Engineer: The target is the conjugative transfer protein TrbG from Vibrio, or possibly one domain of it. The site consists mostly of strands and loops.

Target: MNSLYERQETEKEAKQISDGLSIDDLNFEYEVEGNTHFTPVRVYNNSKKTILEMPRSVETNKLPSLLVINAGQRELINYRFRNGKFIVDGLPDHIALLLGTEDHQQTVLIKRKEGE

Starting antibody Fv: VH: EVQLQQSGPELVQPGASVKISCKTSGYALRGLIDHWVKQSHGKSLEWIGGINGFNDLKSYKQSFKDKATLTVDKSSSTAYMELNSLTSEDSAVYYCATLNTDYWGQGTLVTVSA VL: DILLTQSPAILSVSPGERVSFSCRASQSVDNSLHWFQQRINGSPRLLIEYASTLLSGIPSRFSGSGSGTDFTLTINSVESEDIADYYCQQDKGNKITFGSGTKLEIK

Predicted structure:
């Protein structure tokens, strides 16, 4: 008779993964395109914020630029980078990570799998 | 180590323009949205706007859309804010700040004298 | 724009007292509410991000709580070095708003 206790432990662990963010359930339905040293390890959302867990190599190198694309339009959105994670406000359809110059740019594209 | 170094104080006449610089070390501007903040004497902090240095995307508080222009020079890792048509109400300390707002420049005092 | 209302405007306390700062948002900002300290002649200093996460190097006597529209910064035992102005700030969406601030004074 420990089902409630087990669910509470799982929710506690999910909140710890989210670094103190308020989360009911996590959604991991993302496609990640790109094979770079800054390709996210995991991408998920808590219905309010989108989290990109970054590889350790980002902590010792330049941080990639983050762009949000909603309905085909590039938008500014507030985000922070803390404890190896990008914390992006909202649930953008597409996020692009860019690093390098225009001649030598590496790109990672992150797409939310909603409505398919 | 992240450091934001702002240009020095400005004493200007009404109607003039001023361009404040913020040089960032330890961050690539392309990965950051630099924020600009106004603080009039004895008053609260007021967000002016932000800029993404990679793609030059900008967001402004509505009241600053015709007052402030944010730019970056990627080759020098320097962000700029230009204030136009200055009045005495523009006299303030102006700050730049990093993405997480955990690093701030030292502030630039702008004084508009009649 | 999202309005942040801080109250009271001035808090006067004795050293060692517990003090709480209030910040109310005009609409929900989820947990996208952050707290700053500004000493006289200083730049703003981030204390708390995401309502309750204490920044490295900030004394443990500081804590934050709340979500949605009502937020609280607490100092559980005020020290003389805590004399400053305190601001809340929200960054939900693509704009940033600061509260009007609360001045902490020592009696």
């Amino acid at each position: 008779m420990n089902s409630l206790y087990e669910r509470q432990e799982t929710e506690k662990e999910a909140k710890q993964i989210s670094d103190g963010l308020s989360i009911d359930d996590l959604n991991f339905e993302y496609e990640v395109e790109g094979n770079t040293h800054f390709t996210p390890v995991r991408v998920y959302n808590n219905s309010k914020k989108t989290i990109l867990e970054m590889p350790r190599s980002v902590e010792t190198n330049k941080l990639p630029s983050l762009l949000v694309i909603n309905a085909g339009q590039r938008e500014l959105i507030n985000y922070r980078f803390r404890n190896g994670k990008f914390i992006v406000d909202g649930l953008p359809d597409h996020i692009a990570l860019l690093l390098g110059t225009e001649d030598h740019q590496q790109t990672v594209l992150i797409k939310r799998k909603e409505g398919e | 180590e992240v450091q934001l170094q702002q240009s020095g104080p400005e004493l200007v006449q009404p109607g003039a323009s001023v361009k404040i610089s913020c040089k960032t070390s330890g961050y690539a501007l392309r990965g950051l949205i630099d924020h600009w903040v106004k603080q009039s004497h004895g008053k609260s902090l007021e967000w002016i706007g932000g800029i993404n240095g990679f793609n030059d995307l900008k967001s402004y508080k509505q009241s600053f859309k015709d007052k402030a222009t944010l730019t970056v020079d990627k080759s020098s890792s320097t962000a700029y804010m230009e204030l136009n048509s200055l009045t005495s109400e523009d006299s303030a300390v102006y700050y730049c700040a990093t993405l997480n707002t955990d690093y701030w420049g030292q502030g630039t005092l702008v004084t508009v004298s009649a | 724009d999202i309005l942040l209302t801080q109250s009271p405007a001035i808090l006067s306390v004795s050293p060692g007292e517990r003090v709480s700062f209030s910040c109310r948002a005009s609409q929900s900002v989820d947990n996208s509410l952050h707290w700053f300290q500004q000493r006289i002649n200083g730049s703003p200093r981030l204390l708390i991000e995401y309502a309750s996460t204490l920044l490295s190097g900030i004394p443990s006597r500081f804590s934050g709580s709340g979500s949605g529209t009502d937020f609280t910064l607490t100092i559980n035992s005020v020290e003389s070095e805590d004399i400053a102005d305190y601001y809340c700030q929200q960054d939900k969406g693509n704009k940033i708003t600061f509260g009007s601030g609360t001045k902490l004074e020592i009696k």

Analyst: All structures and binding outcomes here come from a predictive model, not an assay. Numbering is sequential along each chain, without an antibody scheme. Each variant is compared with the best design so far, the template.

Engineer: What happens with leucine in place of heavy Asp102 and asparagine in place of light Glu49?

Analyst: The pair is predicted to destabilize the complex. Both acids form salt bridges with target Arg82, and light Glu49 also with target Arg80. Their neutral replacements meet target Asn35 in a different pose, suggesting that the charges help position the antibody.

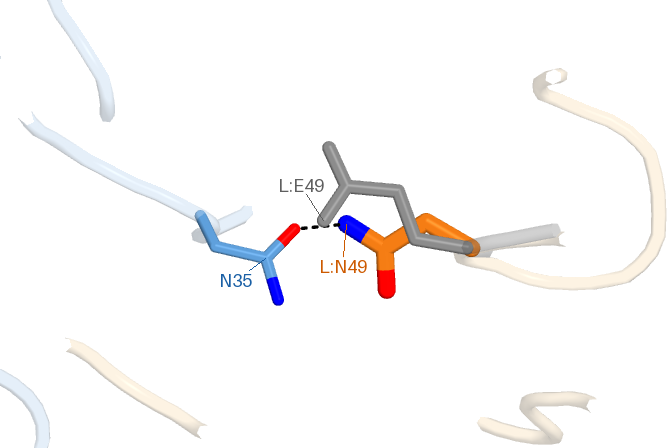
Asparagine (orange) in place of light Glu49 (gray) near target Asn35 (blue), with the old binder overlaid on the new pose. Throughout, dashed lines are the polar contacts of just the one model drawn; the discussion ignores those that don't recur across predictions.

Engineer: And serine in place of both light Asp30 and Gly93, with threonine in place of light Asp91?

Analyst: This is also predicted to destabilize the complex. Light Asp30's salt bridge to target Lys48 disappears, as does light Asp91's to target Arg80. Either loss could matter.

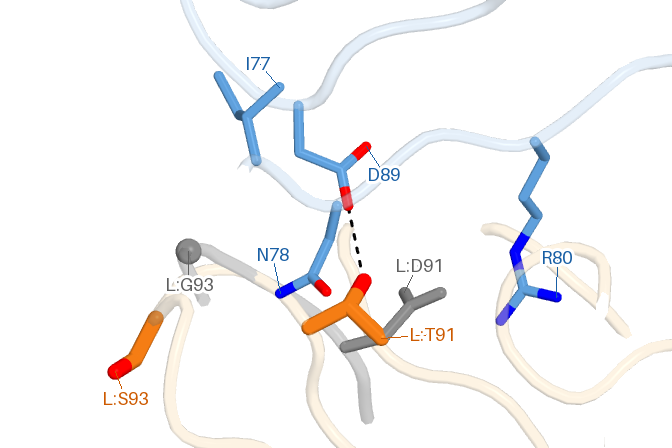
Light Thr91 and Ser93 near target Asn78, Arg80 and Asp89.

Engineer: What about heavy-chain isoleucine in place of Leu57, serine in place of Leu99 and arginine in place of Asn100?

Analyst: They are predicted to destabilize the complex greatly. No reliable pose emerges, so the new contacts are unknown. Heavy Asn100 lies against target Arg80 and Arg82, where another positive charge might be repelled.

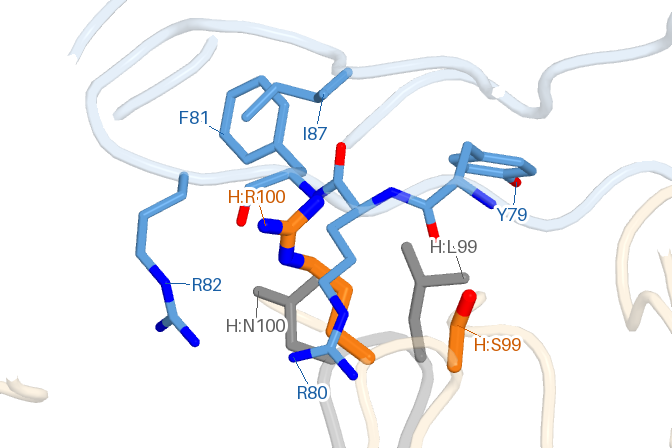
Heavy Arg100 and Ser99, overlaid on the template's pose, near target Tyr79, Arg80 and Arg82.

Engineer: Suppose the light chain has serine in place of Asp30 and arginine in place of both Thr53 and Gly93?

Analyst: Severe destabilization is predicted, again without a trustworthy pose. The acid facing target Lys48 is gone, and arginine may crowd the spot where light Gly93's backbone hydrogen-bonds to target Asn78.

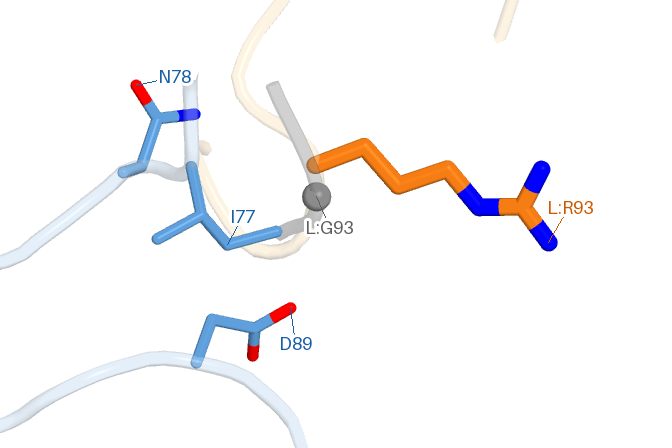
Light Arg93, overlaid on the template's pose, near target Asn78 and Asp89.

Engineer: How about asparagine in place of heavy Leu32 and tyrosine in place of heavy Asn55?

Analyst: This variant is predicted to stabilize the complex and becomes the template. Heavy Asn55 only grazes target Leu67, whereas tyrosine rests against target Ser65 and Leu98 and hydrogen-bonds to the backbone of target Gly100. The ring's reach plausibly helps, though heavy Asn32 may contribute despite its faint contacts.

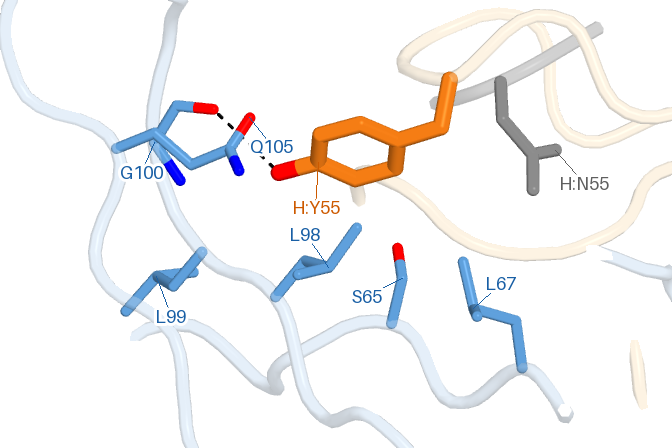
Heavy Tyr55 near target Ser65, Leu98 and Gly100.

Engineer: What of threonine in place of heavy His35, tyrosine in place of light His34 and glutamate in place of light Tyr50?

Analyst: Together they are predicted to destabilize the complex sharply. Light Tyr50's packing against target Lys49, Arg80 and Ile87 gives way to a salt bridge with that lysine. Light His34's hydrogen bond to target Arg80 also goes.

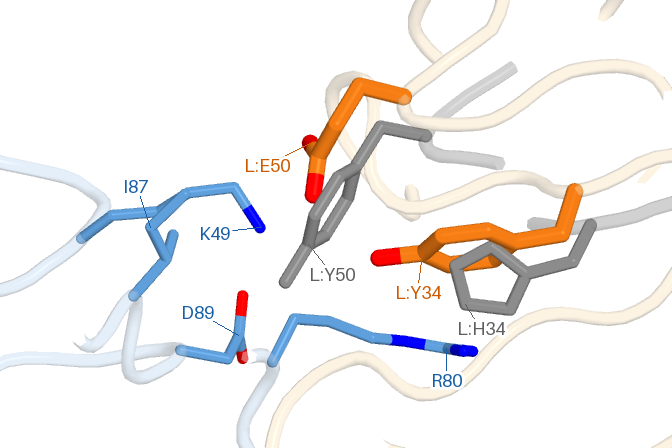
Light Glu50 and Tyr34 near target Lys49, Arg80 and Ile87.

Engineer: And leucine in place of light Asp91, with serine in place of light Gly93?

Analyst: Predicted stability is about the same, so the template stays. Leucine lies against target Arg80, perhaps offsetting the lost salt bridge, while serine keeps the backbone bonds to target Asn78.

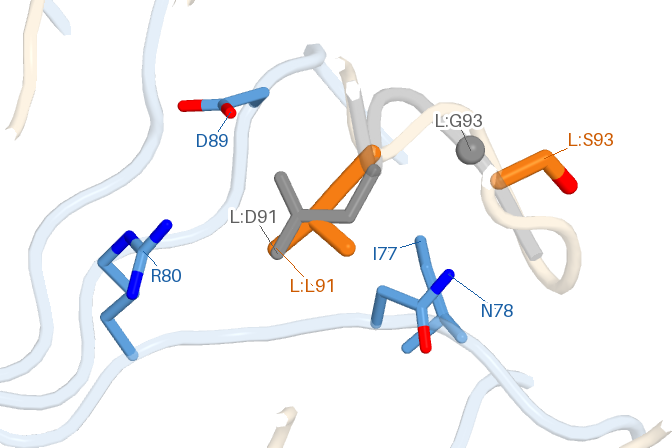
Light Leu91 and Ser93 near target Asn78 and Arg80.

Engineer: What follows from light-chain phenylalanine in place of His34, aspartate in place of Tyr50 and isoleucine in place of Leu55?

Analyst: The complex is predicted to be strongly destabilized. An acid again pairs with target Lys49, while target Arg80 loses its polar links to light His34 and Glu49. The new charge pair seems a poor substitute for the ring and those bonds.

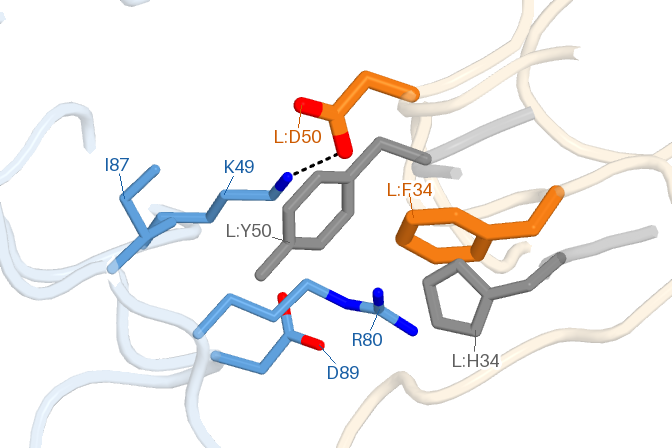
Light Asp50 and Phe34 near target Lys49, Arg80 and Ile87.

Engineer: What about leucine in place of heavy Tyr27, threonine in place of heavy Ile33 and aspartate in place of light Glu49?

Analyst: They leave predicted stability essentially unchanged. The shorter acid still pairs with target Arg82, though no longer with target Arg80. Threonine gives up most of isoleucine's contact with target Leu76 and Tyr79.

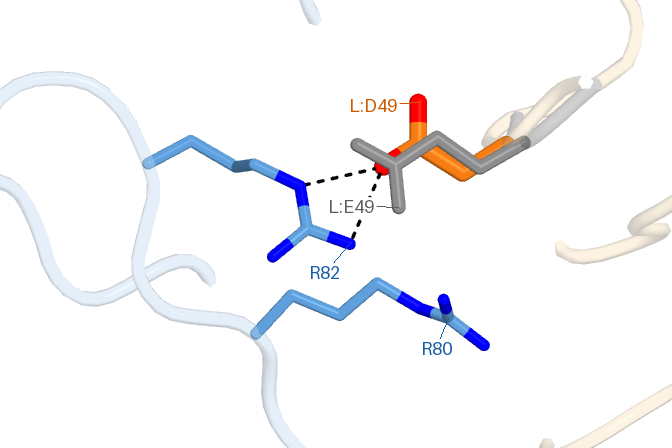
Light Asp49 near target Arg80 and Arg82.

Engineer: And arginine in place of heavy Asn100, with threonine in place of light Tyr50?

Analyst: That is predicted to destabilize the complex severely. Threonine makes no lasting contact where the ring sat. Arginine lies against target Tyr79 and Arg80, but heavy Asp102 loses its bridge to target Arg82. Either change could be responsible.

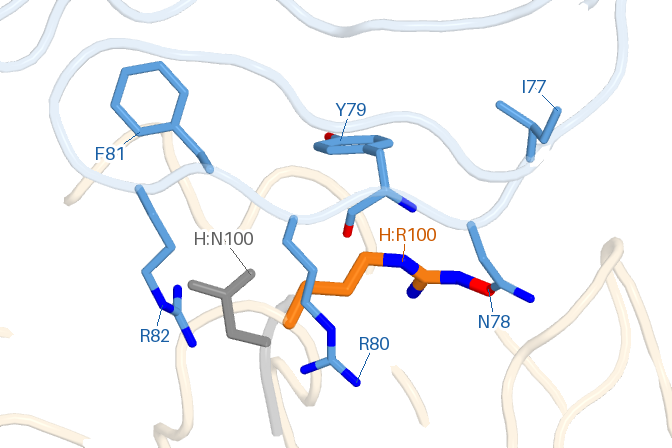
Heavy Arg100 near target Tyr79, Arg80 and Arg82.

Engineer: Suppose the heavy chain has phenylalanine in place of Leu29, valine in place of Leu57 and threonine in place of Leu99?

Analyst: These changes are predicted to stabilize the complex and enter the template. Valine keeps target Leu67, Arg74 and Leu76 as neighbors and adds Glu75. Threonine retains contact with target Tyr79, and phenylalanine has no steady partner. Nearby, heavy Asn32 gains a hydrogen bond to target Pro64's backbone. The loops may settle better, but no single change can take credit.

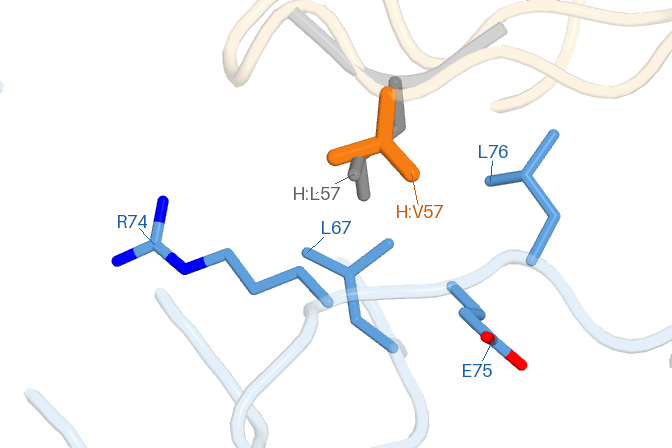
Heavy Val57 near target Leu67, Arg74, Glu75 and Leu76.

Engineer: How about glycine in place of heavy Asn100 and asparagine in place of light Ser32?

Analyst: Predicted stability hardly moves. The new asparagine preserves hydrogen bonds to target Lys49 and Asp89, while glycine loses those to target Arg80 and Phe81. The contacts don't explain this tolerance.

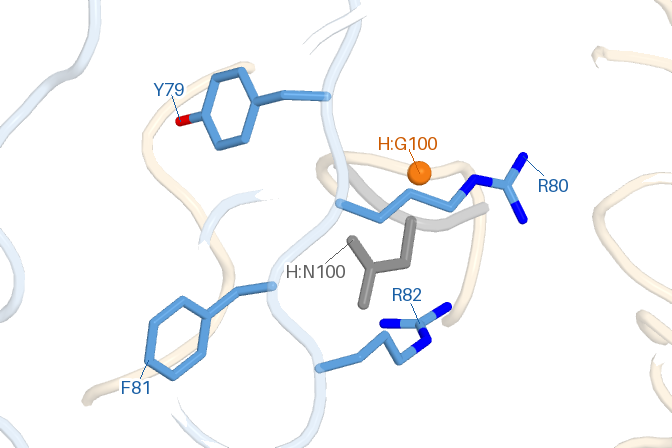
Heavy Gly100 near target Arg80, Phe81 and Arg82.

Engineer: And threonine in place of heavy Ile33, with serine in place of light Asp91?

Analyst: The predicted effect is neutral. Threonine loosens contact with target Tyr79. Serine forfeits the bridge to target Arg80 but hydrogen-bonds to target Asp89, where two acids previously sat close, possibly an even trade.

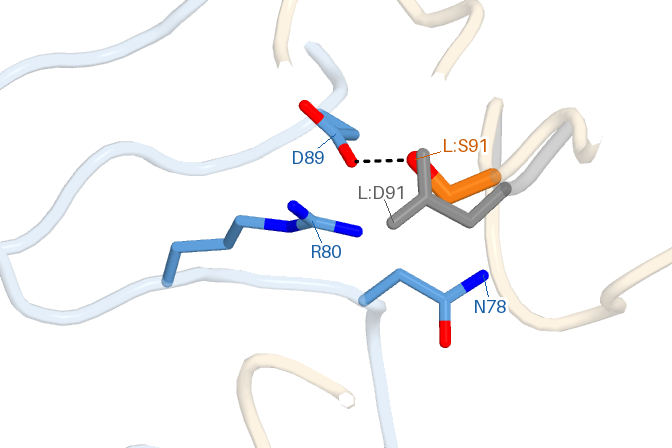
Light Ser91 near target Asn78, Arg80 and Asp89.

Engineer: What of threonine in place of heavy Lys58, glycine in place of heavy Asn100 and serine in place of light Gly93?

Analyst: The complex is predicted to be about as stable. Threonine, like lysine, only brushes target Leu76. Glycine keeps a backbone bond to target Arg80, while light Ser93 lets go of target Asn78 and Asp89.

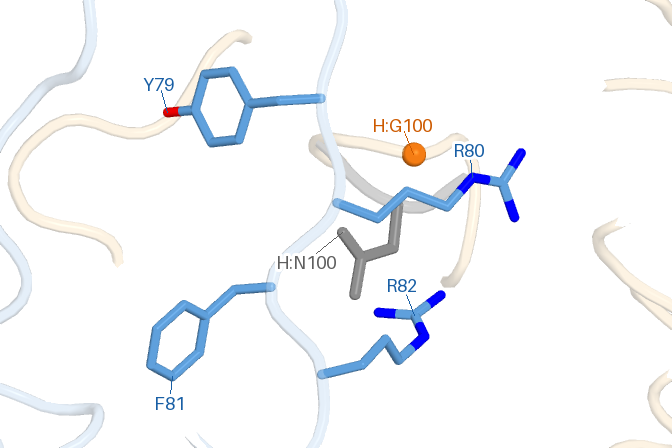
Heavy Gly100 near target Tyr79, Arg80 and Phe81.

Engineer: And phenylalanine in place of heavy Asn32, with alanine in place of light Asp91?

Analyst: This is predicted neither to stabilize nor to destabilize the complex appreciably. Phenylalanine loses the bond to target Pro64. Alanine keeps the backbone bond to target Asn78, shedding both the attraction to target Arg80 and the likely repulsion from target Asp89.

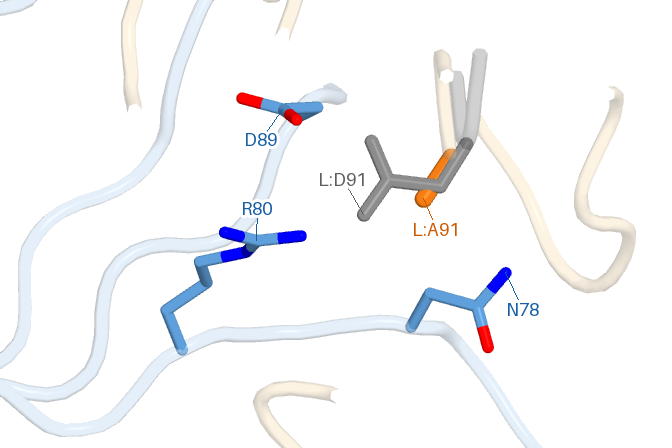
Light Ala91 near target Asn78, Arg80 and Asp89.

Engineer: What about threonine in place of heavy Arg30 and serine in place of light Asp91?

Analyst: Predicted stability stays level. Threonine gains contacts with target Ser65 and Leu99, but heavy Asn32 releases target Pro64. Serine again swaps target Arg80 for Asp89 as a partner.

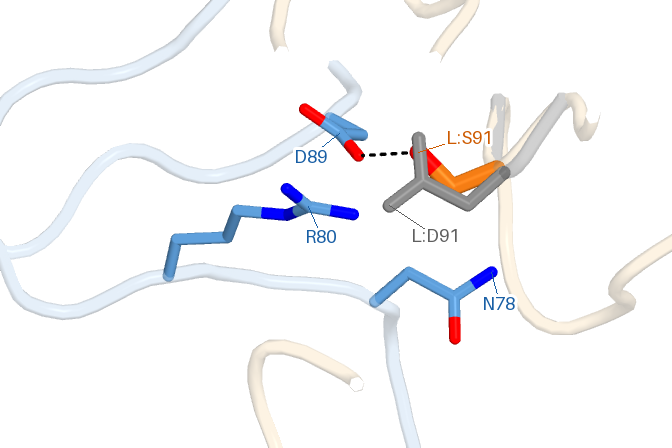
Light Ser91 beside target Asn78, Arg80 and Asp89.

Engineer: Which design is best overall?

Analyst: The predictions favor the template carrying heavy Phe29, Asn32, Tyr55, Val57 and Thr99, with the original light chain: VH: EVQLQQSGPELVQPGASVKISCKTSGYAFRGNIDHWVKQSHGKSLEWIGGINGFYDVKSYKQSFKDKATLTVDKSSSTAYMELNSLTSEDSAVYYCATTNTDYWGQGTLVTVSA VL: DILLTQSPAILSVSPGERVSFSCRASQSVDNSLHWFQQRINGSPRLLIEYASTLLSGIPSRFSGSGSGTDFTLTINSVESEDIADYYCQQDKGNKITFGSGTKLEIK

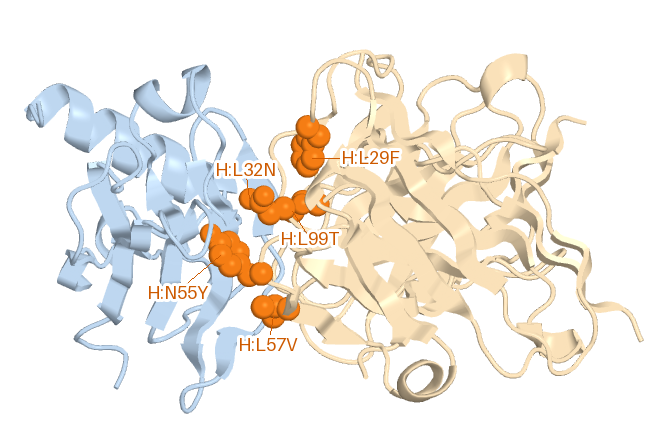
The whole final complex, target pale blue and binder pale orange, with changed side chains as orange spheres.

Engineer: So what does this target want from a binder?

Analyst: Around target Arg80 and Arg82, the predictions favor acids at heavy 102 and light 49, a hydrogen-bonding histidine at light 34 and an aromatic ring at light 50. Every variant lacking that tyrosine fares far worse, although it is never changed alone. They also favor tyrosine at heavy 55 against target Leu98, and compact branched side chains at heavy 57 and 99, each introduced alongside other changes.

Light 91 accepts leucine, serine or alanine, and heavy 100 accepts glycine. Light Asp30, facing target Lys48, seems worth keeping, since both variants without it do worse. The predictions argue against removing both acids beside target Arg82, and against adding arginine at heavy 100 or light 93, near an already positive patch.